User: Here are the sequences.
Target, a mannose-specific PTS EIIBCA component from the Terrabacteria group: MYIVGVTSCSTGIAHTYMAAEAIKKAAKKLGYKAKVETQGSIGIENKLSKTDIEGADLIIIATDVSMREPERFQGHKVFNCSTEKFIKNRDQALQEAIEFFS
Starting antibody Fv: VH: EVQLQESGAELMKPGASVKISCKATGYTYDDFVTEWIKQRPGHSLEWIGEIFDEDELAYYNEKVKGKVTFTADASSNTAYMQLSSLTSEDSAVYYCARNEDGNEYWGQGTTLTVSS VL: DIELTQSPATLSVTPGDSVSLSCRASQSVGRGVHWYQQKSHESPRLLIKYARRLQSGIPSRFSGSGSGTDFTLSINSVETEDFGVYFCQQLYDGPSTFGGGTKLDIK

Co-folded model of the target and the binder:
Amino acid sequence: MYIVGVTSCSTGIAHTYMAAEAIKKAAKKLGYKAKVETQGSIGIENKLSKTDIEGADLIIIATDVSMREPERFQGHKVFNCSTEKFIKNRDQALQEAIEFFS
Amino acid sequence: EVQLQESGAELMKPGASVKISCKATGYTYDDFVTEWIKQRPGHSLEWIGEIFDEDELAYYNEKVKGKVTFTADASSNTAYMQLSSLTSEDSAVYYCARNEDGNEYWGQGTTLTVSS
Amino acid sequence: DIELTQSPATLSVTPGDSVSLSCRASQSVGRGVHWYQQKSHESPRLLIKYARRLQSGIPSRFSGSGSGTDFTLSINSVETEDFGVYFCQQLYDGPSTFGGGTKLDIK
């Protein structure tokens, strides 16, 4: 299973990176691969390519503000939530995302 | 196939410390998460916590804070659990577990007996 | 912590019988329940993931159902190798927790 994510936060970069790390750790705990793009004050990092998005089994959008370049996900099923959802309980959040896509 | 091998059975006195190892062999990546589970005789399973070997970040069940310390050695694919200030309530079988590509693997268990 | 209550505590059956084992959570856990079998002096063996997904290598006579708070493990036509203790585990919220187990005995 290949999981991709985008994180973005309005209140500084900490929540952006905390949510990205939460997604990666929750996936790693289940033995799954993950790539998470962050969109913060310093710009877009670890940007998802077209191949990443088309090859993903799960697409997670964990953002508190409007995501930059959202057209990349047009026509794709995505799990939308806040950054806090993954920060508060990463394993529960990932399980909910997995159930959403099943 | 991934196999988890735990260290051998231990007989300890109250107040001592013990360190249990869990070595992974087979097809594994260098980067892993090890879970630790306790089972007292005639009791259910109890989740102790987990450790990410990459950054040695550990998460513990609140009930075992101060009792248990996790460490890991990525180069040998081995995780460790140390129990301190042993009491008879620490007498149990201790399992390690790991997921790889959606499959769950368990060690054989380490029997710890704490008696005076 | 989320409590899981398994019932019955012991179930005595004859090989060939069909049985259902119950696991109830103190709050909703979605489908975040795994089922394990443990035979004497062995490590637990994963049977069912996420309430309903049969693990590779597990006989099709095992099945799982449920979501939210009520979960069931079913064994259609019990075989002699099925005797042992069965545990449910929630991995949805807080520290992961296990039920108290159901012992499946030969009658």

Where do they meet?

Reply: VH mainly faces the target's basic helix, with K25, K28 and K29, while VL faces the polar stretch from N89 to E99. Antibody residues carry VH or VL and are numbered sequentially along each chain; unlabelled residues are the target's. Every structure and outcome here is predicted, not measured.

User: The first round makes VH E35Q, VH F52E and VL D93H. VH E35 grazes K29, VH F52 rests against K25, K28 and R90, and VL D93 hydrogen-bonds to N89. Keep, cut, or indifferent?

Reply: Cut; predicted binding worsens. No reliable pose emerges, so the cause is unclear, and the starting design remains the incumbent.

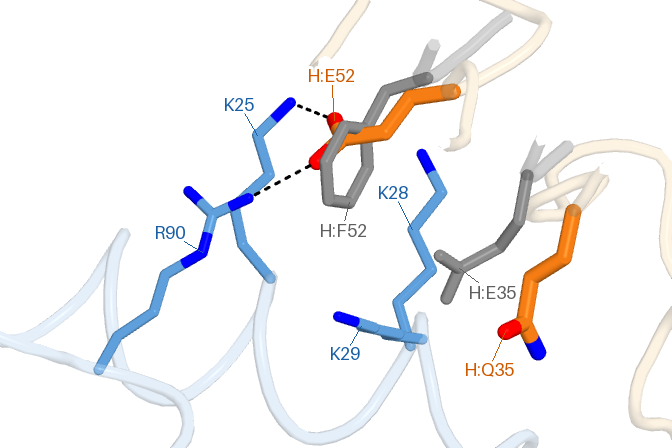
VH F52E and E35Q near K25, K28, K29 and R90, with old side chains gray, new ones orange and target residues blue. Each close-up shows one of several predicted models, with close polar atoms joined by dashes; the text counts only contacts that most of the models share.

User: Next come VL V29Y, R31Y and Y50T. The valine has no steady contact, the arginine's backbone hydrogen-bonds to E99, and the tyrosine lies against Q95. Would this bind less well?

Reply: Yes, less well, by prediction. Its placement is uncertain, and no single change can be blamed.

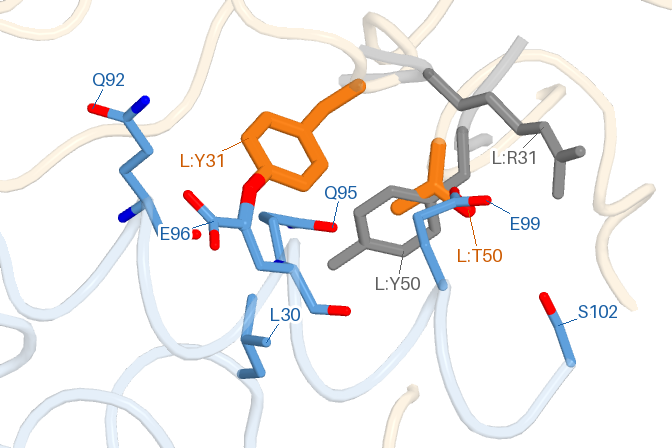
VL R31Y and Y50T near Q95 and E99.

User: Are VH D31P, VH V33I and VL G30D an improvement? The aspartate salt-bridges K28, the valine touches K28 and K29, and the glycine brushes E99.

Reply: No, a predicted step backward, with no dependable pose. Removing an acid beside lysine and adding one beside glutamate could both cost.

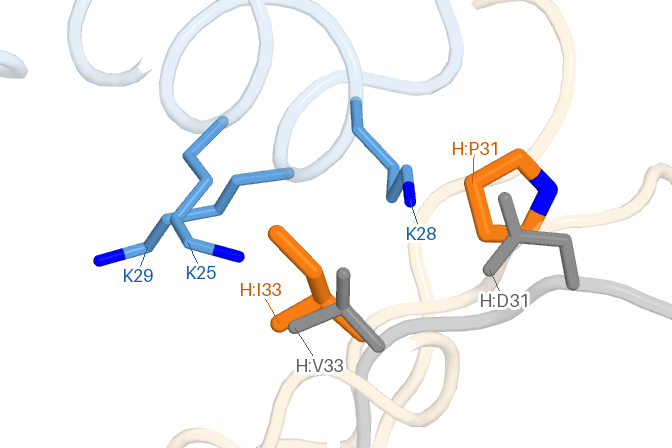
VH V33I and D31P near K28 and K29, overlaid on the earlier pose.

User: VH L57 leans on K25. Would VH L57W help or hurt?

Reply: Hurt, the prediction says. The pose is unresolved; tryptophan may be too bulky here.

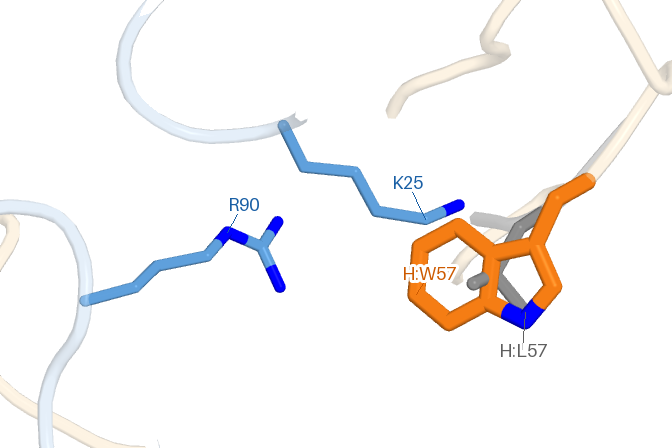
VH L57W near K25 and R90.

User: Give me a call on VH V33T, F52W and D101Q. The first two positions touch the lysine helix, and VH D101 pairs backbones with G31.

Reply: Cut; modelled binding worsens. Without a trustworthy complex, contacts cannot explain why.

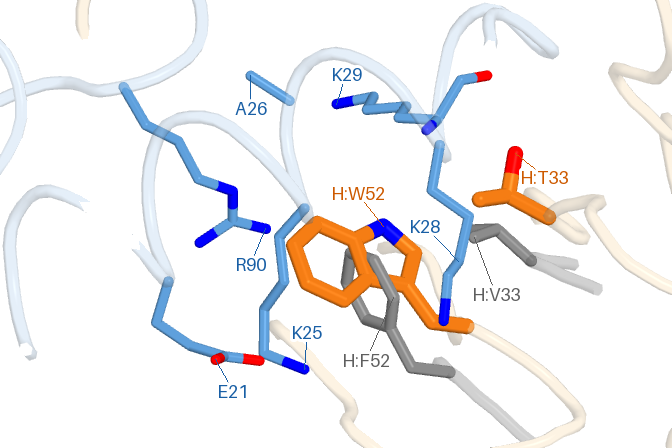
VH F52W and V33T near K25, K28 and K29, overlaid on the earlier pose.

User: VH E50 salt-bridges K29 and R90 but sits near acidic D91, VH E54 pairs with K28, and VL G30 skims E99. Would VH E50Q, VH E54Y and VL G30R weaken binding?

Reply: Yes, weaker binding is expected. The pose is unsettled, but losing two acids that face basic residues is a plausible cause.

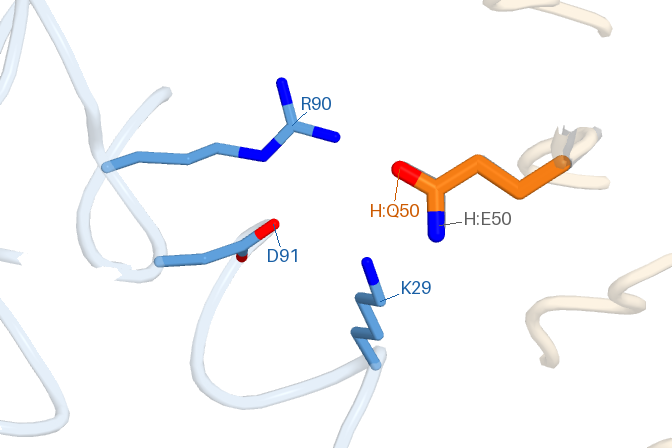
VH E50Q near K29, R90 and D91, overlaid on the earlier pose.

User: Do VH E35D, VH D55E and VL Y50V improve things? The old residues respectively graze K29, salt-bridge K25 and touch Q95.

Reply: No, predicted binding slips, and no clear pose forms. The charges are preserved, so side-chain reach or the lost ring may matter.

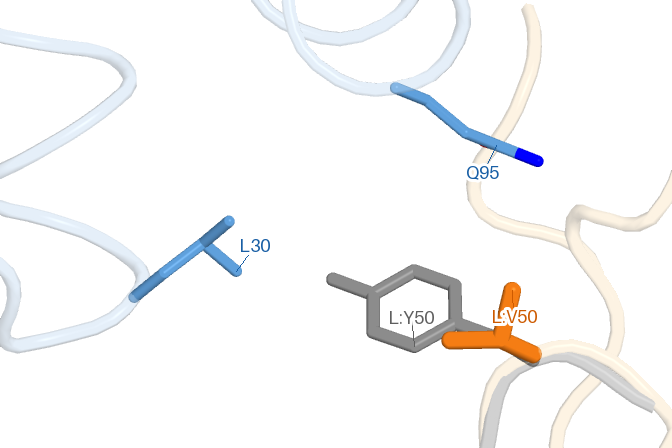
VL Y50V near L30 and Q95, overlaid on the earlier pose.

User: Would VH F52D help or hurt? That ring rests against K25, K28 and R90.

Reply: Help, by prediction, making this the incumbent. The aspartate salt-bridges K25 and K28, and VH D53 also pairs with K28, although VH D31 loses its bridge to K28 and VH E50 and Y59 their bonds to R90. A short acid probably suits the paired lysines. Glutamate here fared worse, but came with other changes.

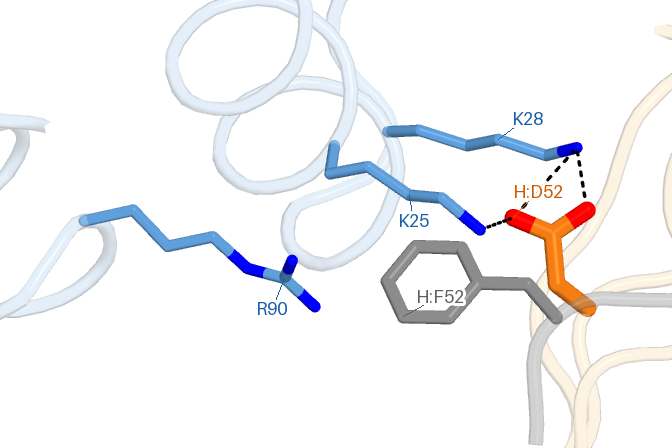
VH F52D near K25, K28 and R90.

User: VH D101 now hydrogen-bonds to the backbones of M1 and G31. Your call on VH D101G?

Reply: Cut; predicted binding worsens sharply, with no convincing pose. Glycine removes the side chain and may leave the loop too flexible.

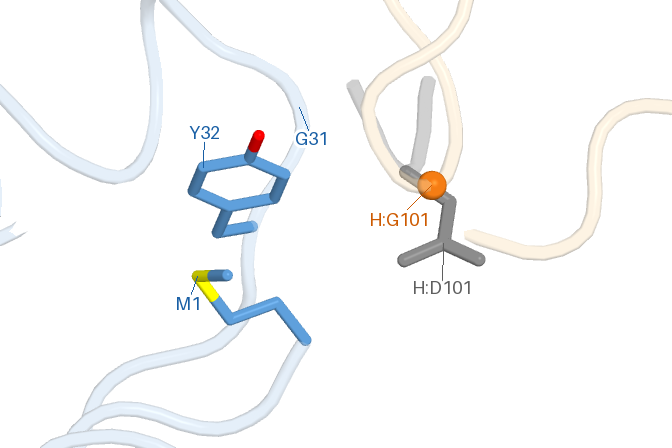
VH D101G near M1, G31 and Y32.

User: Would VH D101G together with VH V33F and D53P bind less well than the incumbent? Besides those M1 and G31 bonds, the valine touches K28 and K29, and VH D53 bridges K28.

Reply: Yes, less well, as modelled. The pose shifts: phenylalanine touches both lysines, proline loses the bridge, and glycine pairs backbones with K29 instead. The two lost aspartates may be responsible.

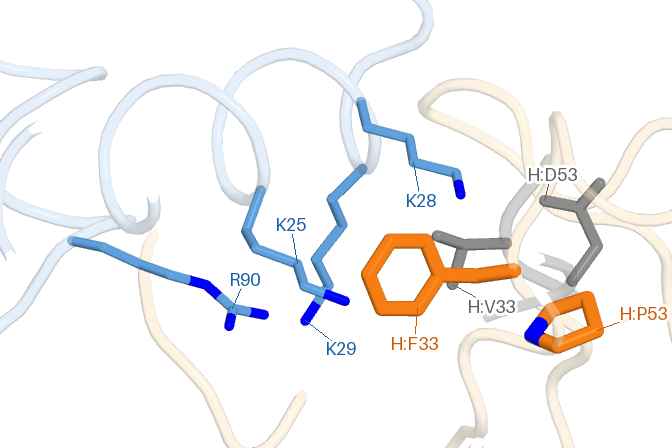
VH V33F and D53P near K28 and K29.

User: Are VH E100S, VH D101I and VL R53F an improvement? VH E100 brushes G31, VH D101 holds M1 and G31, and VL R53 grazes I98.

Reply: No, a large predicted step backward, with the placement in doubt. Every replacement of VH D101 has accompanied a loss, making it a suspect.

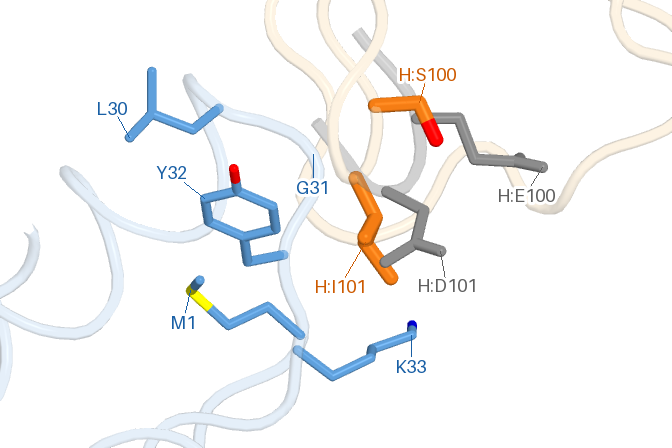
VH D101I and E100S near M1 and G31, overlaid on the earlier pose.

User: Would VH D52I, VL V29I and VL Y50S help or hurt? The aspartate bridges K25 and K28, the valine makes no lasting contact, and the tyrosine meets Q95.

Reply: Hurt badly, according to the prediction. No firm pose appears; isoleucine cannot form those salt bridges, and serine offers less surface than tyrosine.

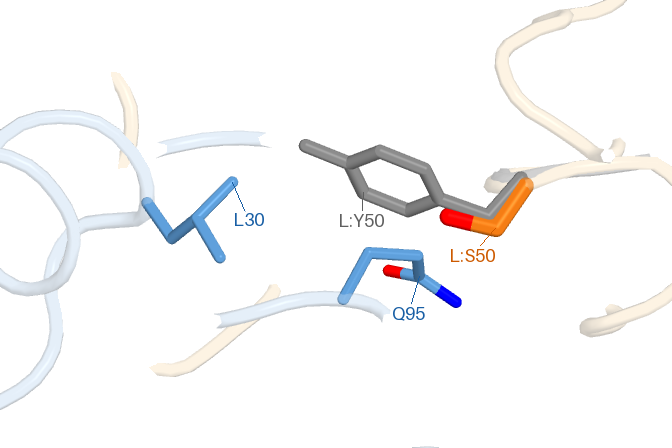
VL Y50S near L30 and Q95, overlaid on the earlier pose.

User: VH E54 salt-bridges K28. Keep or cut VH E54D?

Reply: Indifferent; predicted binding is flat, so the incumbent stays. The shorter acid hardly reaches K28, suggesting this bridge is dispensable while neighbouring acids serve that lysine.

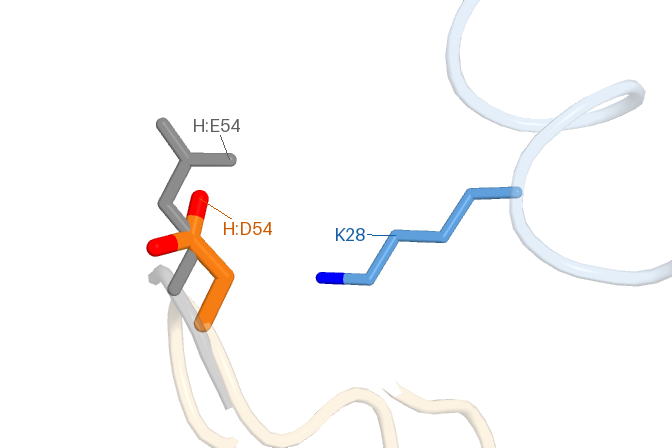
VH E54D near K28.

User: Would VH V33F, VL R31K and VL G32S bind less well? The valine touches K28 and K29, the arginine now salt-bridges E99, and the glycine has no steady partner.

Reply: No, it is expected to bind better and becomes the incumbent. Phenylalanine lies against both lysines, VL K31 keeps the E99 bridge, and serine hydrogen-bonds to Q92. VL Y50 and R53 gain bonds to Q95, and VH E50 regains R90. The added polar contacts may help, but the changes share the credit.

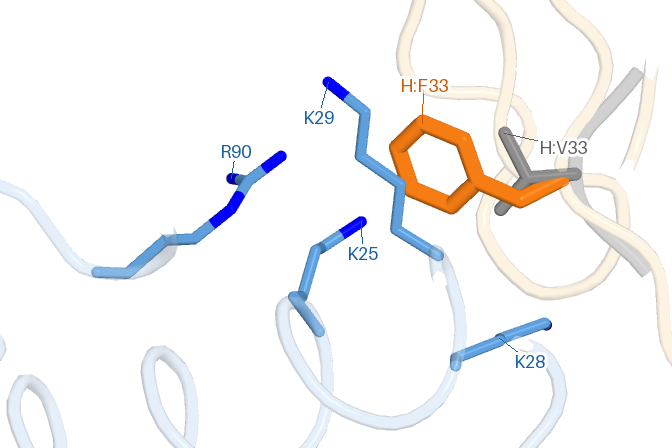
VH V33F near K28 and K29.

User: VH G102 pairs backbones with L30. Is VH G102S an improvement?

Reply: No, predicted binding falls steeply, and the pose becomes unreliable. This close approach may need glycine's small size or unusual backbone angles.

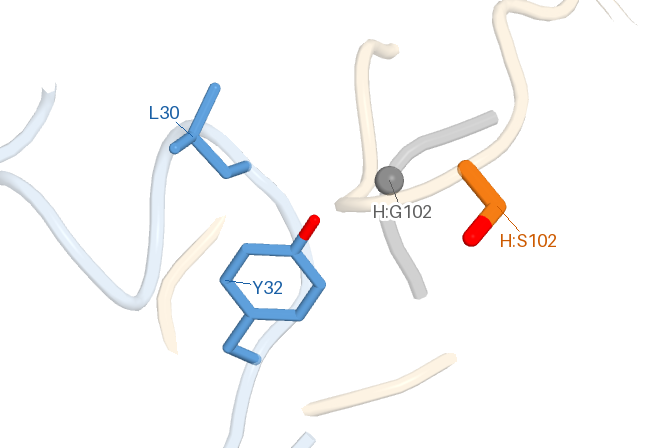
VH G102S near L30 and Y32, overlaid on the earlier pose.

User: Would VH Y29P, VH D30T and VL Y92W help or hurt? VH Y29 touches K33, VH D30 has no stable contact, and VL Y92 meets Q92 while its backbone bonds to N89.

Reply: Help greatly, by prediction, giving a new incumbent. The pose shifts, and tryptophan spreads across Q92, Q95 and E96. VH G102 switches to G31, while VH D101 releases M1. The broader ring plausibly contributes, though the two VH changes, which make no steady contact, could reshape their loop.

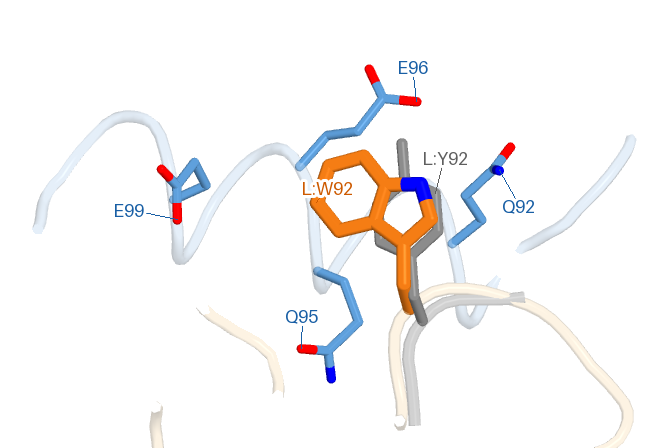
VL Y92W near Q92, Q95 and E96, with the old binder overlaid on the new pose.

User: Your call on VH N99T, VH E100D and VL W92Y? The asparagine bonds to K29's backbone and touches L30, the glutamate skims G31, and the tryptophan covers Q92, Q95 and E96.

Reply: Cut; computed binding worsens greatly. Threonine keeps L30 but loses the bond, and aspartate only brushes L30 and G31. Tyrosine regains the N89 backbone bond yet covers just Q92. The smaller ring and the missing K29 bond are both plausible causes.

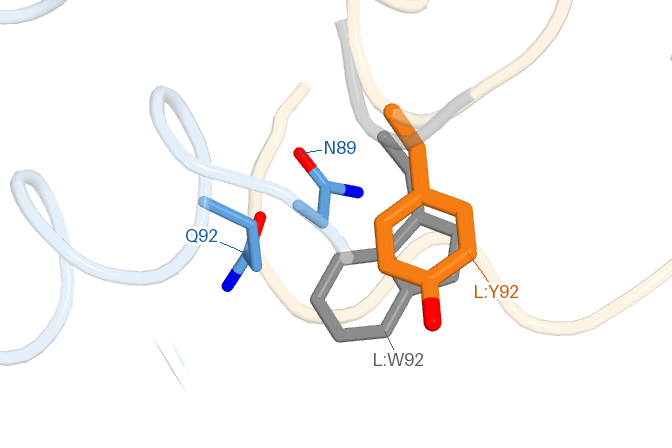
VL W92Y near N89 and Q92, with the old binder overlaid on the new pose.

User: Would VL S32I, Y50S and D93I bind less well? The serine and tyrosine hydrogen-bond to Q95, the tyrosine also touches I98, and the aspartate bonds to N89.

Reply: Yes, far less well, as predicted, with no credible pose. Isoleucine side chains cannot hydrogen-bond, and serine probably lacks tyrosine's reach.

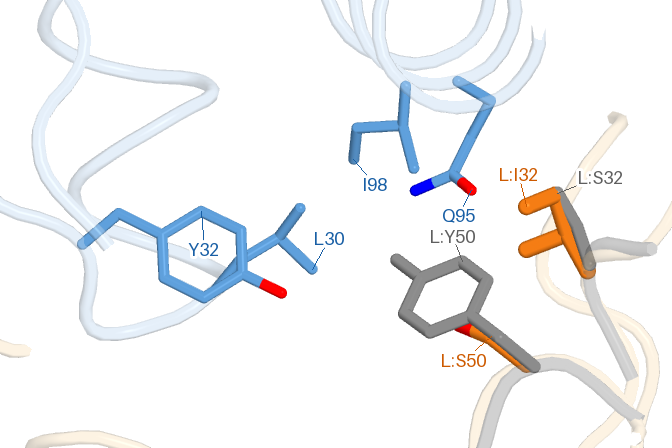
VL Y50S and S32I near Q95 and I98, overlaid on the earlier pose.

User: Which design is best overall?

Reply: The incumbent carrying VH Y29P, D30T, V33F and F52D with VL R31K, G32S and Y92W. It is predicted to bind far better than the start, with a confidently modelled interface.
Its sequence: VH: EVQLQESGAELMKPGASVKISCKATGYTPTDFFTEWIKQRPGHSLEWIGEIDDEDELAYYNEKVKGKVTFTADASSNTAYMQLSSLTSEDSAVYYCARNEDGNEYWGQGTTLTVSS VL: DIELTQSPATLSVTPGDSVSLSCRASQSVGKSVHWYQQKSHESPRLLIKYARRLQSGIPSRFSGSGSGTDFTLSINSVETEDFGVYFCQQLWDGPSTFGGGTKLDIK

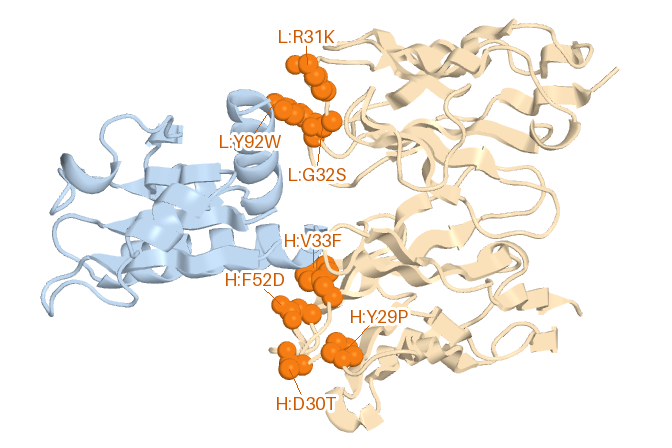
The final complex, with the target pale blue, the binder pale orange and changed side chains as orange spheres.

User: What does this target want from a binder?

Reply: The predictions favor acids facing its lysines: VH D31, D52, D53, E54 and D55 around K25 and K28, and VH E50 against K29 and R90. Aspartate at VH 52 is the only gain traced to a single change. VH F33 lies against the lysines, while VH N99, D101 and G102 bond to the backbone at K29 and G31.

On the other helix, they favor a broad ring at VL 92, hydrogen-bonding side chains at VL 32 and 50 for Q95 and at VL 93 for N89, and a positive charge at VL 31 for E99, though these preferences rest on combined changes.

They argue against tryptophan at VH 57, glycine at VH 101 and even a side chain as small as serine at VH 102. Less certainly, avoid shrinking VL Y50 or stripping acids from the lysine-facing surface.